Scientist: The target is a HAD hydrolase-like protein from a Candidatus Lokiarchaeota archaeon: MTNVNKILVSFDLDYTLIYNSQGIVNSFNYALNKYNLPPKKPNEIEKMIGEPLDHMFSEFSSMDPTILSSAFREFYSRKGIFQSQLIPGVQNILKMLKKHKFQLGVITSKKQEIAEQIIRYLKIRDYFEYVIGETPERKTLGKLDPSLKAIISNKFPEHQVIVVGDHPKDAKLSNNLECFFIGVLTGHYGKEELKKEKPNNSIVVNSVNEISIDLIKNLLKKRKLK

The starting design is an 89-residue minibinder: MSDEELQREFAQLMKEQYGFADDDPAAQRQFRALQEYNQKSENAPLEEAQEAVEELNEANDEFAEELRRRGRRPRRGFNFFDFFRRRRR

Predicted complex (target, then binder):
Amino acid sequence: MTNVNKILVSFDLDYTLIYNSQGIVNSFNYALNKYNLPPKKPNEIEKMIGEPLDHMFSEFSSMDPTILSSAFREFYSRKGIFQSQLIPGVQNILKMLKKHKFQLGVITSKKQEIAEQIIRYLKIRDYFEYVIGETPERKTLGKLDPSLKAIISNKFPEHQVIVVGDHPKDAKLSNNLECFFIGVLTGHYGKEELKKEKPNNSIVVNSVNEISIDLIKNLLKKRKLK
Amino acid sequence: MSDEELQREFAQLMKEQYGFADDDPAAQRQFRALQEYNQKSENAPLEEAQEAVEELNEANDEFAEELRRRGRRPRRGFNFFDFFRRRRR
């Protein structure tokens, strides 16, 4: 029996609630240019969005990625974060979920301070009980860090939890949290890739706009133990 | 690309993805809000860009509600914000 007052919906940020790819591409190429490296095409960079920044740079250069990441962050904090916008309909979905007494959160691969800045800039911060981004303690494993399960369990001990995201890492996060998953197709991954990572206790929709109270209730009724 | 050409291409995209008529007021409002936001996010002080964010959020809300009312949804994998990103060059 699911109590709607005990439902937590935890969203990814990039390609789930927002588009920020132009800001990321511009910041990436700014960093490369600063150190006389050739720029990369937007789609090459966009395929890596959601991975740790140092990893992204190591795929394109043998230079110390921490130097490139520092240059990225300088431009990104100054300009790139403001090259963001909500996916259409996101604010309506957040309003609808809050109206029905759901509690909402964000778990993202973005650095904690940057995620907070973007969410406040886009006027959606007040919908969320928490925003969890990259910190020094979670830099290596990110969303897959075991501490996230403890954080969520301690703060929301009786809640049914749903992770919403566009990336296989979000499905893996839902496995680590032993919860439900709603995959969205607004990123670079398709239904089969997302269902491969979370075949049970999951559904895939085209965007967050297709999330409804009935969809959530039907998902929670079909709980399969594994 | 001229503003008129951009508006025609946006109208065609909205027709293909959602079935809007070429001159649909909801599609035109969405275009104007998105165009203003994109320009301000590039060129204006932060306060003006953030005001345009709020206006865009409201236009997006109205657009999403209109789609729901019509029973329409986009093709799988659709990202209409790529429209402006690809045309800014």

How do they meet?

Colleague: The structures and outcomes here are all predictions, with no measured affinities behind them. I'll mark target residues as such; the rest are the binder's. Tyr37 in helix 2 hydrogen-bonds to the target's Phe82 and Ser84 backbones and its Tyr121. Helix 3 runs from the target's Phe82 and Tyr121 past its Leu86 and Pro88 to its Asn92. A loop then reaches the target's Glu210, Leu185 and Tyr19, and helix 4 meets its Pro88, Gln85, Gln22 and Glu46. Each mutant is compared with the template, the best design so far.

Scientist: What happens with E42D and V53F?

Colleague: That mutant ranks far worse. Glu42 in helix 2 only grazes target Gln83, while Val53 in helix 3 rests against the target's Tyr121 and Leu122. Phenylalanine may be too bulky there, but the mutant cannot be placed reliably, so its contacts are unknown.

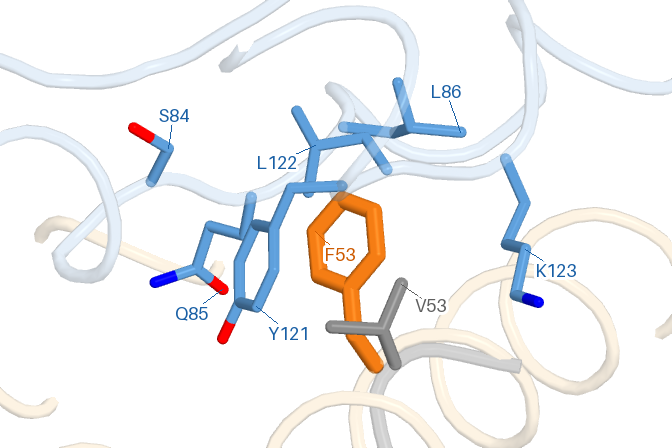
V53F overlaid on the template's pose near target Tyr121 and Leu122, with the old side chain gray, the new one orange and target residues blue. In every panel, a dashed line is a polar contact in that particular model; some don't hold up in repeat predictions, and the text doesn't count them.

Scientist: And E42Q with L46I?

Colleague: Computed binding is essentially unchanged, so the template stays. Isoleucine in helix 3 covers the target's Phe82 and Tyr121 as leucine does, suggesting that either aliphatic side chain suits those rings. Gln42 makes only glancing contacts.

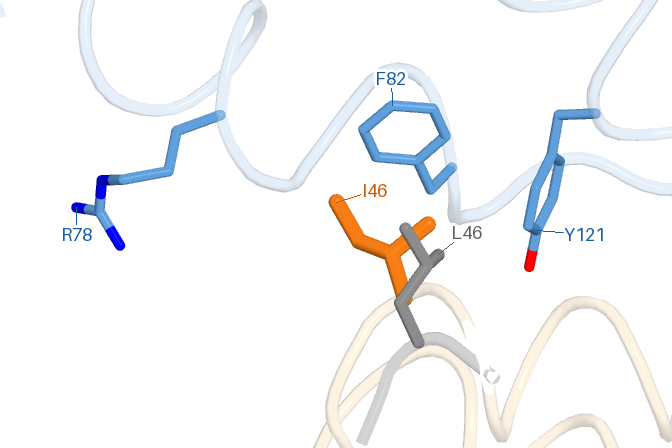
L46I beside target Phe82 and Tyr121.

Scientist: What about V53F paired with R88T?

Colleague: It is far less likely to bind, by the model, and has no dependable placement. Arg88 in helix 4 merely brushes target Gln22 in the template. V53F is the likelier cause, being shared with the first mutant, though it is not isolated.

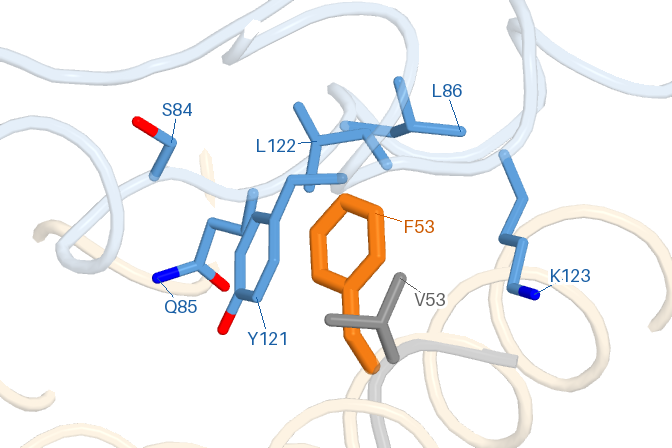
V53F superimposed on the template's pose, among target Ser84, Leu86, Tyr121 and Leu122.

Scientist: How do A64K and F81M fare?

Colleague: They rank far worse. Ala64 in helix 3 lies just within reach of the target's Gly89 and Asn209, and Phe81 in helix 4 leans on target Gln85. Lysine might crowd its neighbors, or the flat ring might be missed; without a trustworthy complex, neither explanation is secure.

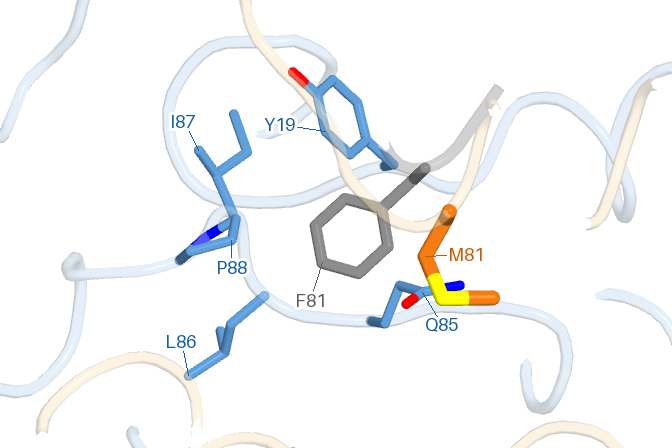
F81M laid onto the template's pose near target Tyr19 and Gln85.

Scientist: Suppose F81M comes with N60W.

Colleague: Computed binding again goes down sharply. Asn60 in helix 3 sits against target Pro88, where tryptophan would need much more room. The shared F81M is also suspect, but this mutant's position on the target is too uncertain to tell.

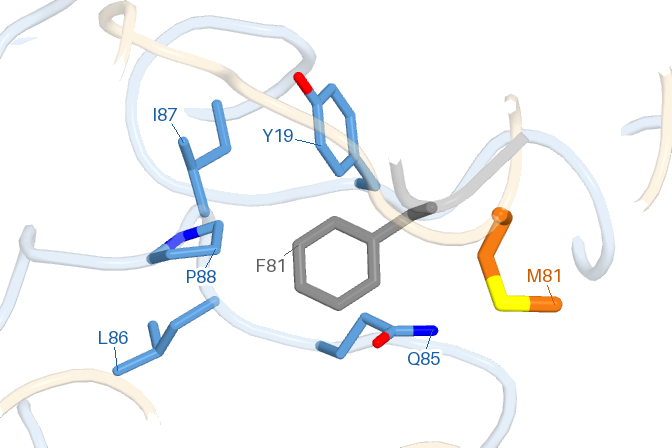
F81M in the template's pose, with target Gln85, Ile87 and Pro88.

Scientist: What do P74M and R85F do?

Colleague: This mutant is predicted to bind better and becomes the template. In the loop, Pro74 hardly reaches target Asn206, whereas methionine settles against target Pro88. In helix 4, Phe85 keeps arginine's contact with target Gln22 but gives up the salt bridge to target Glu46. Added nonpolar packing plausibly outweighs that loss, though either substitution could be responsible.

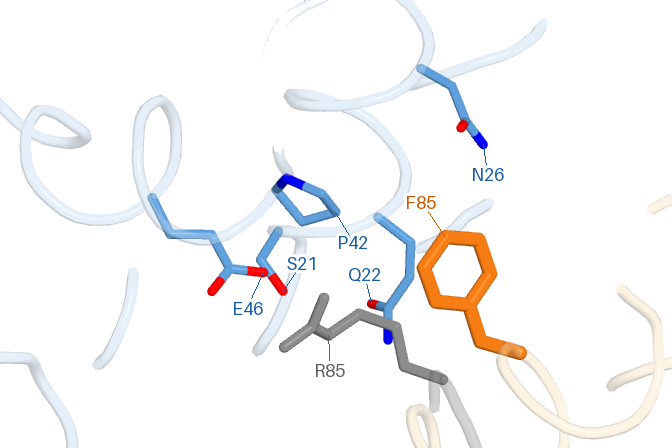
R85F near target Gln22, Pro42 and Glu46.

Scientist: And Q30E with F81Y?

Colleague: Computed binding goes up, and both are carried forward. Position 30 has no lasting target contact before or after. Tyr81 keeps the ring against the target's Gln22 and Gln85, drops the contact with its Gln83, and adds a hydrogen bond to its Gln22, as does Glu42. A ring with a hydroxyl seems well suited to these glutamine amides.

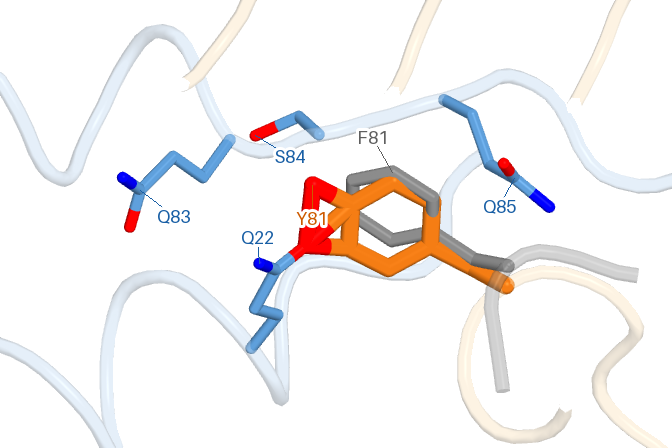
F81Y with target Gln22, Gln83 and Gln85.

Scientist: How about E54Q and Y81Q?

Colleague: That pair is predicted to bind more weakly. Gln54 in helix 3 still touches target Lys123 but, being neutral, loses glutamate's salt bridge. Gln81 retains a hydrogen bond to target Gln22 and adds contact with target Tyr19. The missing charge, the missing ring or both could explain the decline.

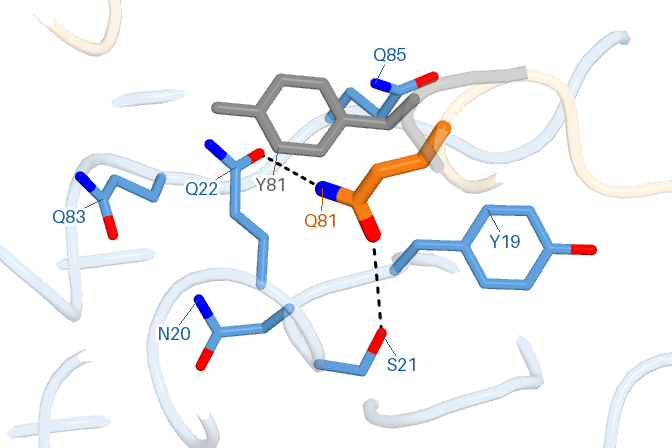
Y81Q among target Tyr19, Gln22 and Gln85.

Scientist: What comes of M74Y plus F78W?

Colleague: The mutant ranks worse. Tyr74 stays on target Pro88 while trading the target's Ser207 for its Asn209, and loop position 78 keeps its backbone hydrogen bond to target Tyr19. Elsewhere, Asn57, Asn60 and Arg68 lose hydrogen bonds to the target, so the larger rings may displace helix 3.

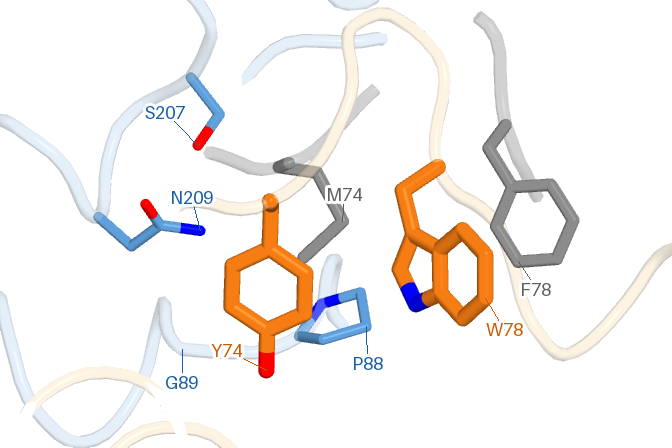
M74Y and F78W, with target Pro88, Ser207 and Asn209.

Scientist: And A64Y together with R76M?

Colleague: They are predicted to bind far worse. Tyr64 makes fuller contact than alanine with the target's Gly89 and Asn209, bonding to the latter's backbone. But Met76 loses arginine's hold on target Leu185, Gln50 and Asn57 lose hydrogen bonds, and Glu58 loses its salt bridge to target Lys95. A local gain apparently cannot offset losses along the interface.

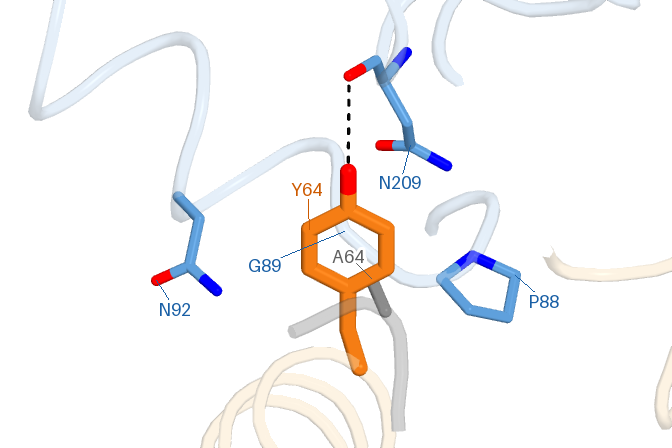
A64Y beside target Gly89 and Asn209.

Scientist: What is the effect of N57I and F78Y?

Colleague: Computed binding goes down, and the binder sits differently. Asn57 hydrogen-bonds to the target's Gln91 and Leu122 backbone, which isoleucine's side chain cannot do; Ile57 lies on target Phe75 instead. Tyr78 loses the backbone bond to target Tyr19 and only skims target Gln85. Those polar links may help set the orientation.

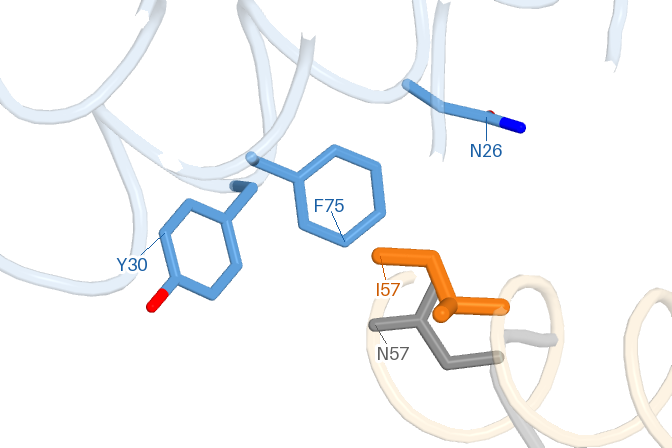
N57I near target Asn26, Tyr30 and Phe75, with the template laid onto the mutant's pose.

Scientist: What about N79D with Y81E?

Colleague: It is predicted to bind much more weakly. Loop position 79 still rests on target Tyr19. Glu81 leaves the target's Gln85 for its Tyr19 and Ser21, and bonds to its Gln22 backbone. Asn57, Asn60 and Arg73 lose hydrogen bonds. Partly burying new carboxylates without positive partners is one plausible cost.

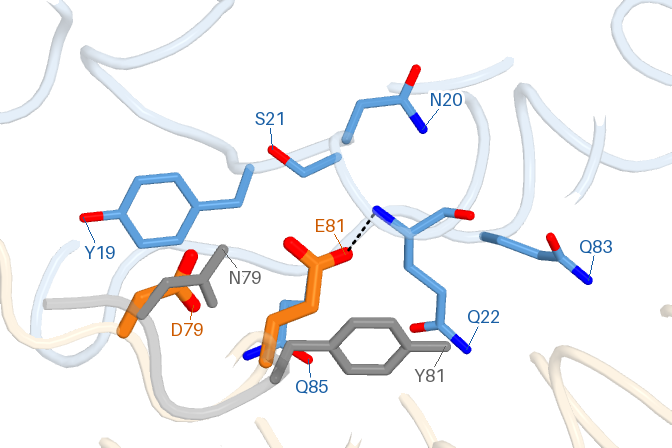
Y81E and N79D near target Tyr19, Ser21 and Gln22.

Scientist: How does E42Q do alongside L56V?

Colleague: That mutant ranks worse. Gln42 keeps the hydrogen bond to target Gln22 but loses its backbone bond to target Lys79. Leu56 in helix 3 reaches target Gln85, and the shorter valine does not. Since E42Q is tolerated earlier, L56V looks more suspect, although the template has since changed.

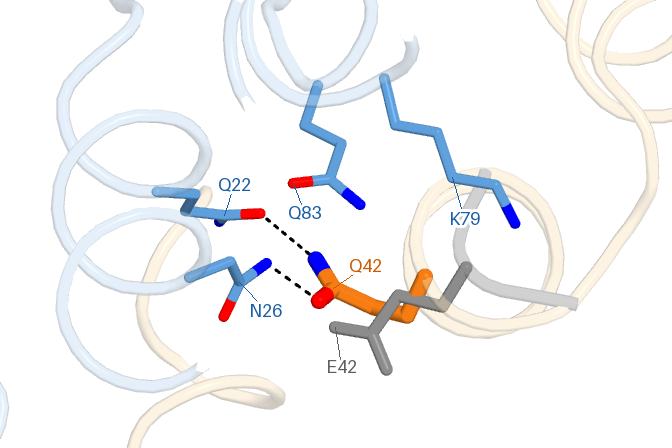
E42Q with target Gln22, Asn26 and Lys79.

Scientist: And Q50M with E58D?

Colleague: By the model, binding is far less likely. In helix 3, Gln50 bonds to the backbone of the target's Arg120 and Tyr121, while Glu58 engages its Gln91 and Lys95. Methionine lacks the amide and aspartate has less reach, so both anchors may fail, but no reliable complex emerges to show it.

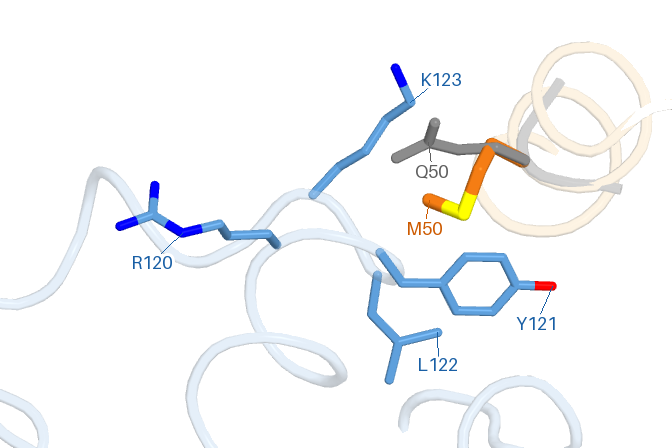
Q50M overlaid on the template's pose beside target Arg120, Tyr121 and Lys123.

Scientist: What happens with V53N and R76P?

Colleague: This mutant is predicted to bind more tightly and takes over as the template. Asn53 exchanges valine's packing against the target's Tyr121 and Leu122 for a hydrogen bond to its Ser84 backbone. Pro76 keeps contact with target Leu185, adds target Asn206, and may stiffen the loop. Tyr37 also switches hydrogen bonds, from the target's Phe82 and Tyr121 to its Gln22 and Gln85. Neither substitution can be credited alone.

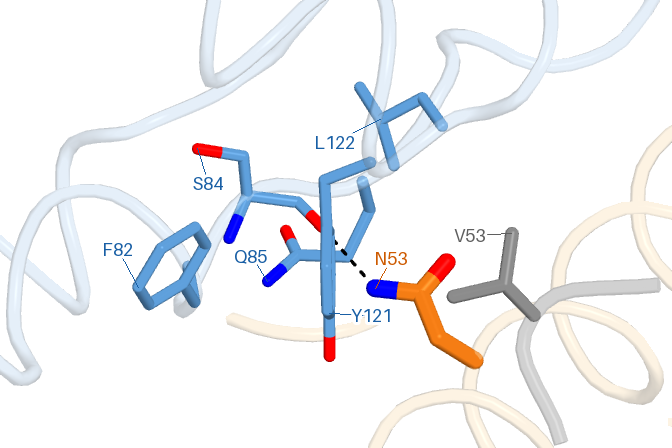
V53N among target Ser84, Tyr121 and Leu122.

Scientist: And E42A with L46P?

Colleague: Computed binding goes down, so neither is kept. Alanine loses Glu42's hydrogen bonds to the target's Gln22, Asn26 and Lys79, and proline loses Leu46's contact with its Phe82 and Tyr121. Neither newcomer holds steadily to the target. Tyr37 and Ser41 also lose hydrogen bonds, suggesting that this end loosens despite new contacts at Met74 and Tyr81.

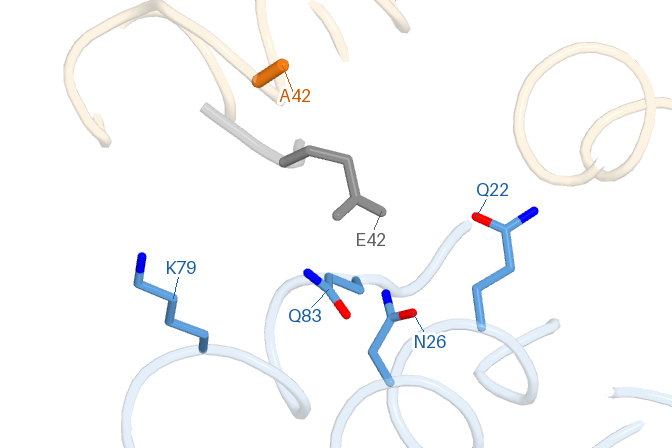
E42A near target Gln22, Asn26 and Lys79.

Scientist: Which design is best overall?

Colleague: The one carrying Q30E, V53N, P74M, R76P, F81Y and R85F. It ranks far better than the start, with a confidently predicted interface: MSDEELQREFAQLMKEQYGFADDDPAAQREFRALQEYNQKSENAPLEEAQEANEELNEANDEFAEELRRRGRRMRPGFNFYDFFFRRRR

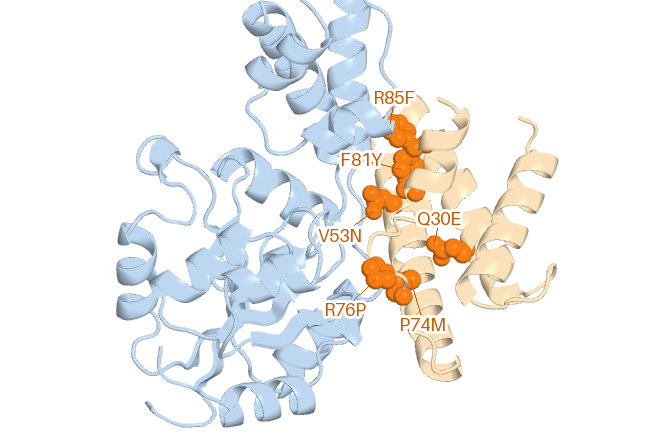
The whole final complex, with the target pale blue, the binder pale orange and the substituted side chains as orange spheres.

Scientist: So what does this target want from a binder?

Colleague: The predictions favor a largely polar helix 3 that bonds to the target's backbone through Gln50, Asn53, Asn57 and Asp61, with Glu54 facing target Lys123. They favor leucine or isoleucine at 46 against the target's Phe82 and Tyr121, and hydrogen-bonding side chains at 37, 41 and 42 around its Gln22. In the loop, Met74 and Pro76 supply nonpolar contact with the target's Pro88 and Leu185. In helix 4, tyrosine at 81 suits the target's Gln22 and Gln85, and phenylalanine at 85 covers its Val25 and Pro42.

The predictions disfavor mutants with bulky residues at 53, 60 or 64, nonpolar replacements at 50 or 57, larger rings in the loop, a shorter side chain at 56, proline at 46, or no ring at 81. Because the substitutions come in pairs, each single-position preference remains an inference.